User: How does this nanobody sit on its target, a peptidyl-prolyl cis-trans isomerase from Flavobacteriia?

Target: MKNSLVLILLLVMFSCVNNKPRRPIAPKPSTTIFSYTTKELKKLNKVEDDKIKVLIENDSTRTYIKSQYGFWYTYEKQVNEELATPKESDVVEIKYNIKDLKDNLIYSEQELGLLTYKVDKEDFISGLQRGIKLMKTGETITFVLPSYTAFGITGDGNKIGINTSIKSTVTLLNIK

Starting nanobody: EVQLVESGGGLVQAGGSLRLSCVASGITSSLPNMAWYRQPPGNERDWVATIVLGITSYADSVKGRFTVSRDNAKNTLYLQMNSLEPEDTATYYCWDRGRKIWGQGTLVTVSS

Modelled complex:
């Protein structure tokens, strides 16, 4: 039977496909998959920044402020009183969402729930870690986060892909 | 309604490993905002680890020894505990931070 080798090969391949061994959670790969030169990273970041600048310039309904940390923000509700802002080790309560740049919800406030976060003592979305420190209790701010201030080249392993800019509307409910 | 069920606890000698699971039922969406807590005998619940949108944080006492992960397809949160010490003896709880739902707990006993 001249096709016996092909049939055997197909059966072996079929068995491998049907027999999904449980792989352990892969160890973090070496840096080769995620390695970029400094020049390549700066170029990628500039392209992303330029896209956000266009979006912001086209939004005549809001005033955006460029932060020193690489993100932009706009007040939805601003508190004009001289109140404290969060400092390292403060425990804050926030409510927040995650949206794409077209304002489609990725994660709703209801899905994310109320977040109790210890400033600079827990890891969180890096742009929001810094952005929360700008807020007074009672303020609501929309942050526009380039990927390098959000989920970077890895995404969140779920609904947020690699190199994805996001928006997040955050309300600081209190500083405990 | 949503329920969380932990499993994988038990008796282990110091230096050993355990993997805890927390399975969510009654849910069709991902588990974006989850935590592990533990309650040592006679003490209050202590924070162990958090996973928020794939971003993990750990208490200093467990950093480098414990790893939190999740499998959204199975609605399951994991805690891999390595290099266990007698001080890790506690009832371990998973916590859905967004829904404010606790699991029932699973006991881990680390003998010296």
């Amino acid at each position: 039977m001249k096709n016996s080798l092909v049939l055997i090969l197909l059966l072996v391949m079929f068995s491998c496909v049907n027999n999904k061994p449980r792989r352990p959670i892969a160890p973090k790969p070496s840096t080769t998959i995620f390695s970029y030169t400094t020049k390549e990273l700066k170029k990628l970041n500039k392209v992303e920044d330029d896209k956000i600048k266009v979006l912001i310039e086209n939004d005549s309904t809001r005033t955006y402020i460029k932060s020193q940390y690489g993100f932009w923000y706009t007040y939805e509700k601003q508190v004009n009183e001289e109140l404290a802002t969060p400092k390292e080790s403060d425990v804050v309560e926030i409510k927040y969402n995650i949206k794409d740049l077209k304002d489609n919800l990725i994660y709703s406030e209801q899905e994310l729930g109320l977040l109790t976060y210890k400033v600079d003592k827990e890891d969180f979305i890096s742009g929001l870690q810094r952005g929360i420190k700008l807020m007074k209790t009672g303020e609501t701010i929309t942050f526009v986060l380039p990927s390098y201030t959000a989920f970077g080249i890895t995404g969140d392993g779920n609904k947020i892909g690699i190199n994805t800019s996001i928006k997040s509307t955050v309300t600081l409910l209190n500083i405990k | 309604e949503v329920q969380l069920v932990e499993s994988g606890g038990g008796l282990v000698q110091a230096g050993g490993s355990l993997r805890l699971s927390c399975v969510a039922s009654g849910i069709t969406s991902s588990l974006p905002n989850m935590a592990w807590y533990r309650q040592p005998p006679g003490n209050e619940r202590d924070w162990v680890a958090t996973i928020v949108l794939g971003i993990t944080s750990y208490a200093d006492s467990v950093k480098g020894r414990f790893t939190v992960s999740r499998d959204n397809a199975k609605n399951t949160l994991y805690l891999q505990m390595n290099s266990l010490e007698p001080e890790d003896t506690a009832t371990y709880y998973c916590w859905d931070r967004g829904r404010k739902i606790w699991g029932q707990g699973t006991l881990v006993t680390v003998s010296s």

Reply: All structures and binding effects here are computed predictions, not measurements. Numbering runs sequentially along each chain, without an antibody scheme.

In CDR2, V52 rests against target F124, L53 against target I98, Y107, L112 and F151, and I55 against target D123, F124, I125 and F151. CDR1's P32 meets target Y107 and L112. Binder N33, S57 and R97 hydrogen-bond to the target backbone at L112, D123 and T116 respectively, while binder S30 and N72 bond to target N158. This design is our first template.

User: Which way does affinity move with I55P/G98S?

Reply: Downward, by prediction. Binder I55 covers a largely hydrophobic patch, while G98 only grazes target Q110 to G113. The variant has no reliable pose. Proline may distort CDR2, but the two effects cannot be separated.

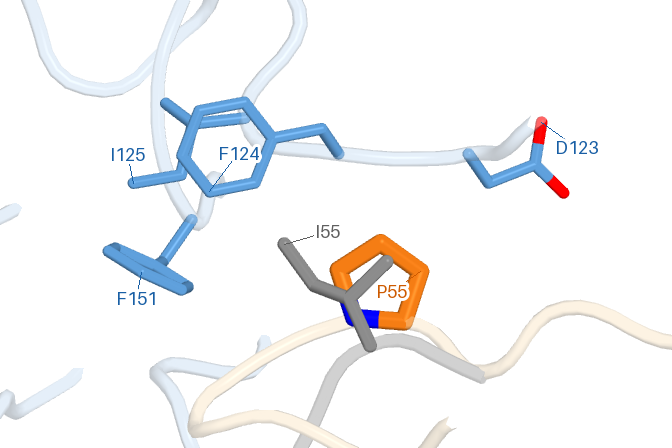
I55P is overlaid on the template pose, with the old side chain gray, the new one orange, and target D123, F124, I125 and F151 blue. In every panel, a dashed line is a polar contact in that particular model; the text counts only contacts that most of the models share.

User: Predict the effect of S30F/I55A on complex formation.

Reply: It is predicted to be disfavoured. The new contacts are uncertain, but phenylalanine lacks serine's hydroxyl for bonding to target N158, and alanine offers target F124 and its neighbours less surface.

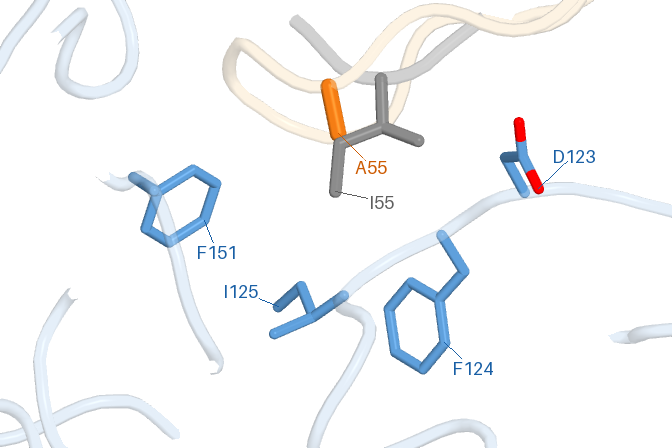
I55A is shown with target D123, F124, I125 and F151.

User: Should I expect I55L/S57T to leave binding intact, or change it?

Reply: Expect a large change for the worse, with no dependable placement. Both mutations are conservative, yet leucine's different branching may fit target F124 poorly, and threonine's methyl may disturb the bond to target D123.

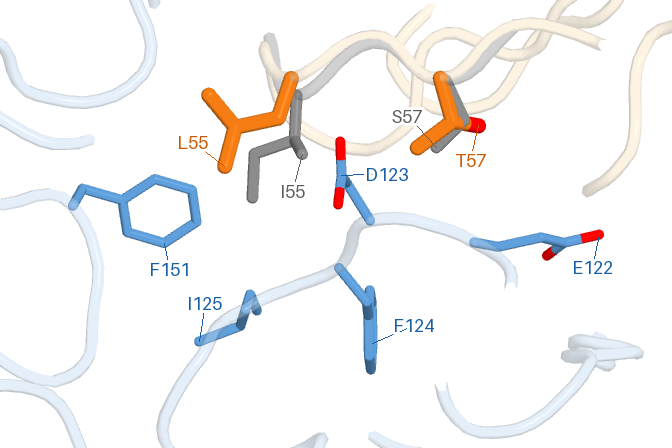
I55L/S57T is overlaid beside target E122, D123, F124, I125 and F151.

User: Weaker or stronger with S57I/K100R?

Reply: Much weaker in the prediction, and the pose is unresolved. Binder K100 only brushes target L114, so the likelier cause is isoleucine's lack of a hydroxyl for the target D123 backbone.

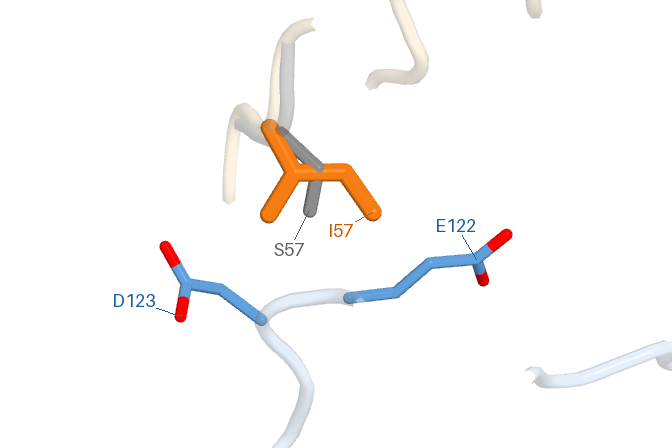
S57I is overlaid beside target E122 and D123.

User: Up, down or flat for binding with G54F/G98R?

Reply: Predicted binding is sharply down. Binder G54 skims target D156, and G98 skims target Q110 to G113. No trustworthy pose emerges, but large side chains could crowd these spots or restrict loop shapes that glycine allows.

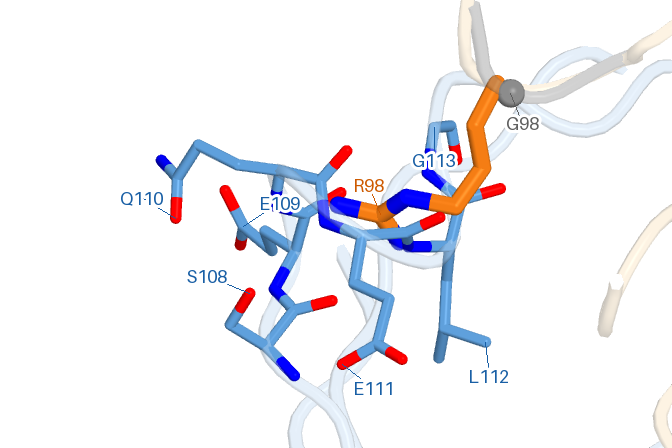
G98R is overlaid beside target S108 through G113.

User: Does S57G/R97M outperform the template?

Reply: No, it is predicted to underperform. This step removes the side chains that bond to the target backbone at D123 and T116. That may explain the loss, though the new arrangement is uncertain.

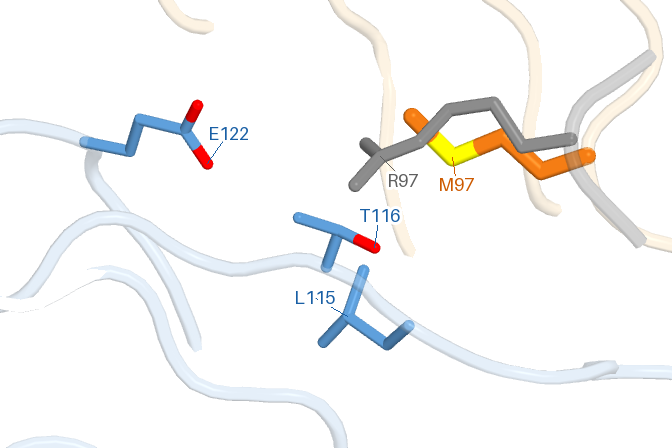
R97M is overlaid beside target L115, T116 and E122.

User: Where does affinity go with L53T/S57I?

Reply: Steeply downward in the model, without a settled pose. Threonine is smaller and more polar than leucine, probably a poor match for target I98, Y107, L112 and F151. The binder also loses its S57 hydroxyl again.

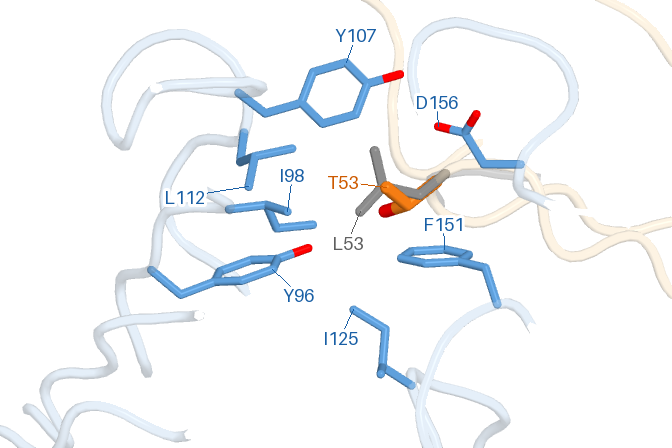
L53T is shown with target residues including I98, Y107, L112 and F151.

User: What does P32R/R97W do to complex formation?

Reply: It is predicted to be strongly disfavoured. A long, charged side chain replaces the compact ring against target Y107 and L112, and tryptophan may not reproduce the bond to target T116. With no reliable structure, either could be responsible.

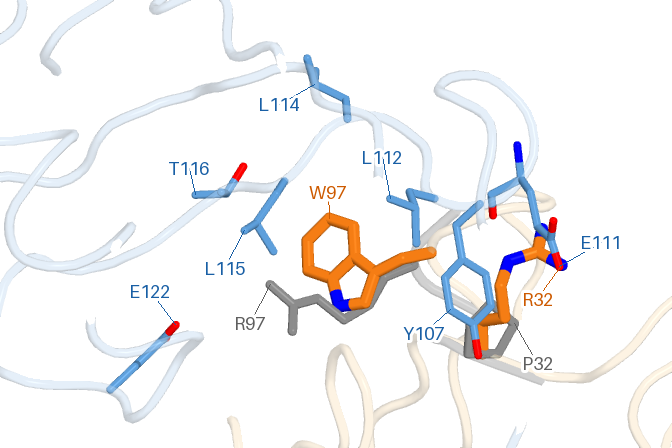
P32R/R97W is overlaid beside target residues including Y107, L112 and T116.

User: Does T56W preserve binding, or change it?

Reply: It changes predicted binding for the worse. Binder T56 hardly reaches target D123 and the variant cannot be placed with confidence, so the contacts do not explain this.

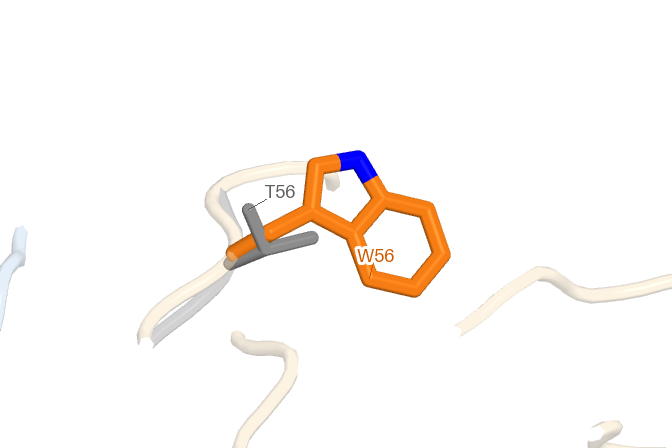
T56W is shown with no target residue near enough to draw.

User: Is the binder weaker or stronger with L53Y/G98L?

Reply: Far weaker, as computed. The new contacts are unknown. Tyrosine may be too bulky or polar for leucine's place by target Y107 and F151, or the added leucine may crowd target Q110 to G113.

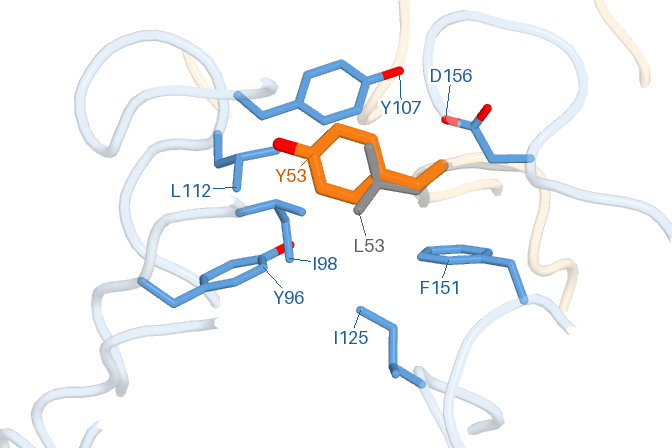
L53Y is overlaid beside target residues including I98, Y107, L112 and F151.

User: Up, down or flat with I55G/R97G?

Reply: Up, by a large predicted margin, making this the template. Binder G55 only grazes target D123 and F124, and G97 trades the bond to target T116 for a light touch on G113. The pose shifts, bringing binder V52 against target L115. Since both mutated sites lose contact, I infer that shedding a side chain lets the nanobody settle better.

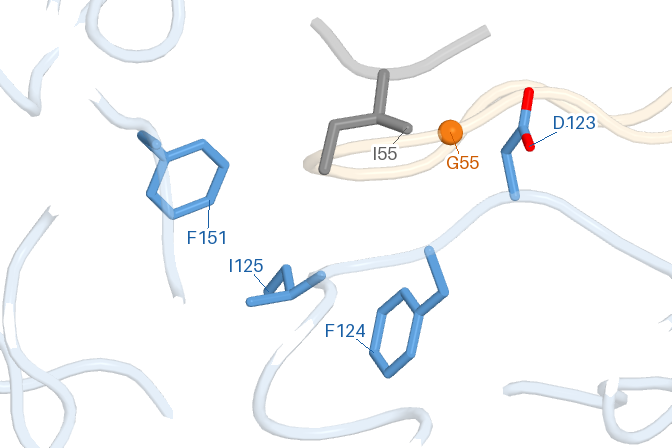
I55G is shown with target D123, F124, I125 and F151.

User: Does adding L53H/S57G beat that template?

Reply: No, it is predicted to fall far short, with no clear pose. In this template, L53 lies against target Y107, L112 and F151, and S57 against target E122. Histidine may be too polar for the first site, and glycine has no side chain for the second.

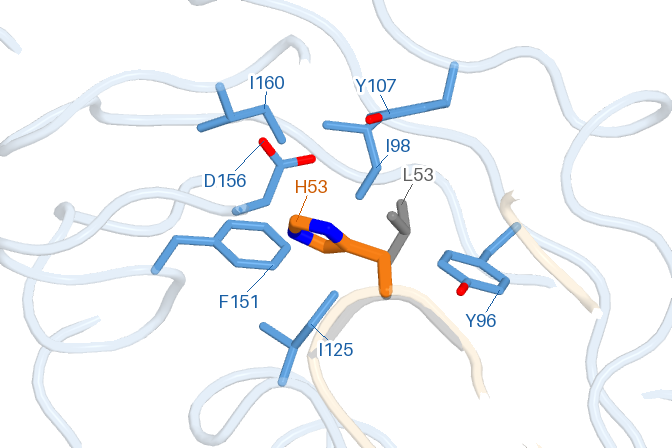
L53H is overlaid beside target residues including Y96, I98, Y107 and F151.

User: Which direction does affinity take with V52N/G55A?

Reply: Far downward, by prediction. Binder N52 keeps valine's contact with target L115 and hydrogen-bonds to target Y96 and the L112 backbone. It loses target F124, which binder A55 now meets. The new bonds may not repay the cost of stripping water from an amide, though neither mutation is tested alone.

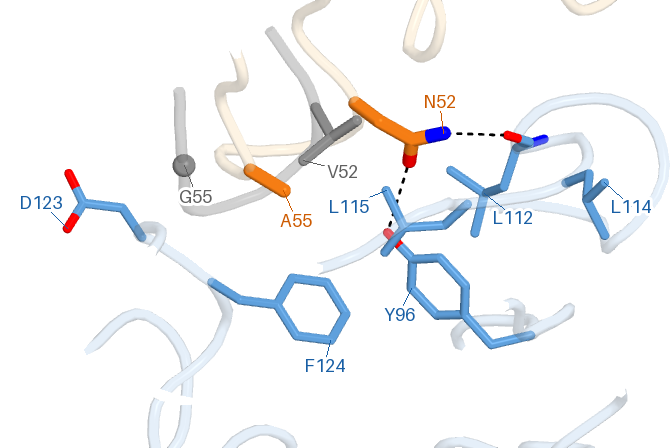
V52N/G55A is shown with target Y96, L112, L114, L115, D123 and F124.

User: Predict how G98A affects complex formation.

Reply: It is predicted to be about unaffected, so the template keeps G98. Like glycine, alanine only brushes the target around Q110 to G113. Binder P32 loses its packing against target Y107 at no evident net cost.

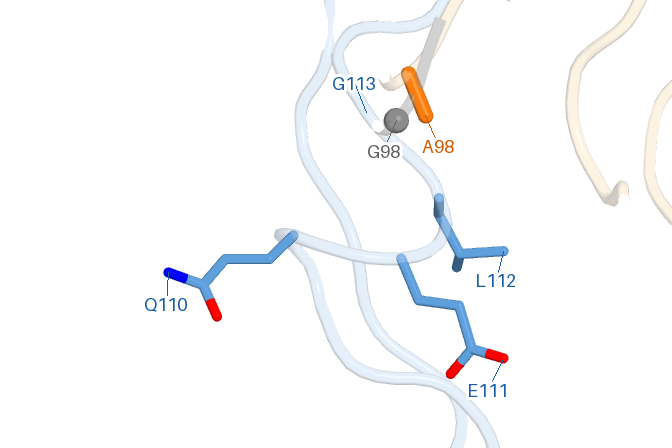
G98A is shown with target Q110, E111, L112 and G113.

User: Should S29D/G55I leave binding intact, or change it?

Reply: Expect a change for the better, and both mutations enter the template. Restored I55 presses against target D123 and F124, which glycine scarcely reaches. Binder S29 only skims target E111 and K159, whereas D29 packs against E111 despite their like charges.

The pose shifts again. Binder S30 bonds through its backbone to target E111, N72 bonds to the target G157 backbone, and L53 meets target Y96. Binder V52 and S57 lose their packing with target L115 and E122. The gain could come from either mutation or both.

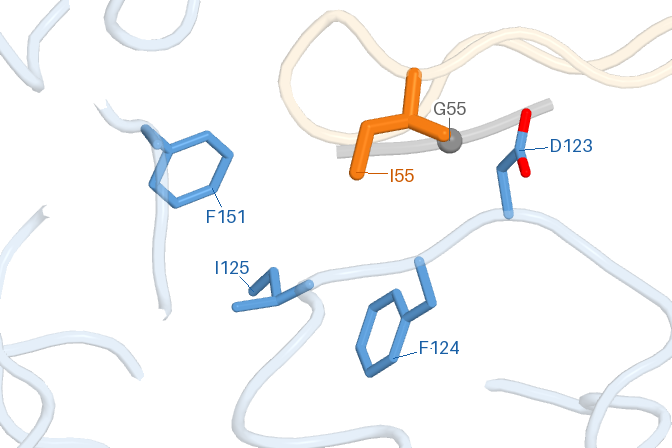
G55I is shown with target D123, F124, I125 and F151.

User: Weaker or stronger with P32K?

Reply: Much weaker in the model. Binder P32 nestles against target Y107, E111 and L112, and the lysine variant has no credible pose. The ring's shape or rigidity apparently matters more than a possible charge pair with E111.

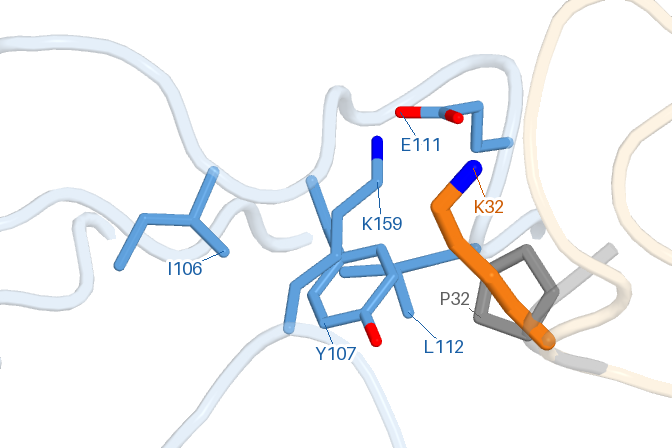
P32K is overlaid beside target I106, Y107, E111, L112 and K159.

User: Up, down or flat with V52L?

Reply: Up, by prediction, and the mutation is kept. In the template, V52 only grazes target Y96. The longer leucine reaches target F124, and binder L53 regains target I98, suggesting a better-filled hydrophobic interface.

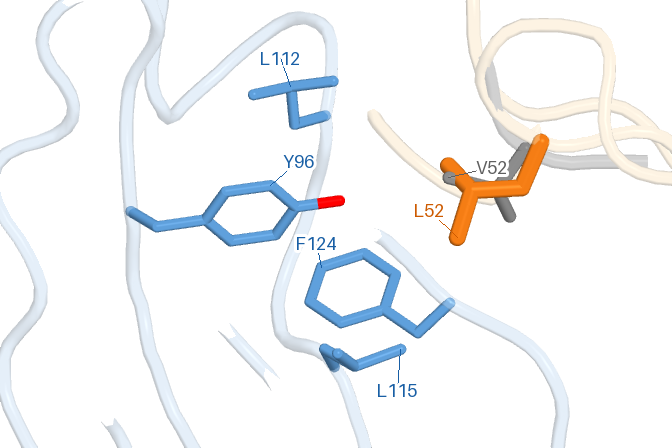
V52L is shown with target Y96, L112, L115 and F124.

User: Which design is best overall, and what does this target want?

Reply: The best carries S29D/V52L/R97G and is predicted to bind far better than the start, with a confidently modelled interface.

Final design: EVQLVESGGGLVQAGGSLRLSCVASGITDSLPNMAWYRQPPGNERDWVATILLGITSYADSVKGRFTVSRDNAKNTLYLQMNSLEPEDTATYYCWDGGRKIWGQGTLVTVSS

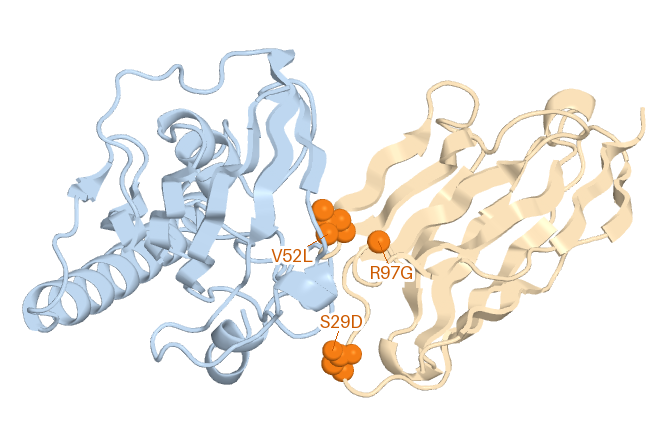
The final complex shows the target in pale blue and the binder in pale orange, with side chains that differ from the start as orange spheres.

The predictions favour an aliphatic CDR2: L52 against target F124, L53 against target I98, Y107, L112 and F151, and I55 against target D123 and F124. In CDR1 they favour compact P32 against target Y107, E111 and L112, with D29 also alongside E111. Polar binder residues supply hydrogen bonds, S30 to target E111, and N33 and N72 to the target backbone at L112 and G157. Glycine suits binder position 97, although neither it nor D29 is tested alone.

They disfavour lysine at binder position 32 and tryptophan at 56. On the less direct evidence of paired mutations, they also argue against polar residues at 52, polar or aromatic ones at 53, bulk at 54 or 98, and replacing S57.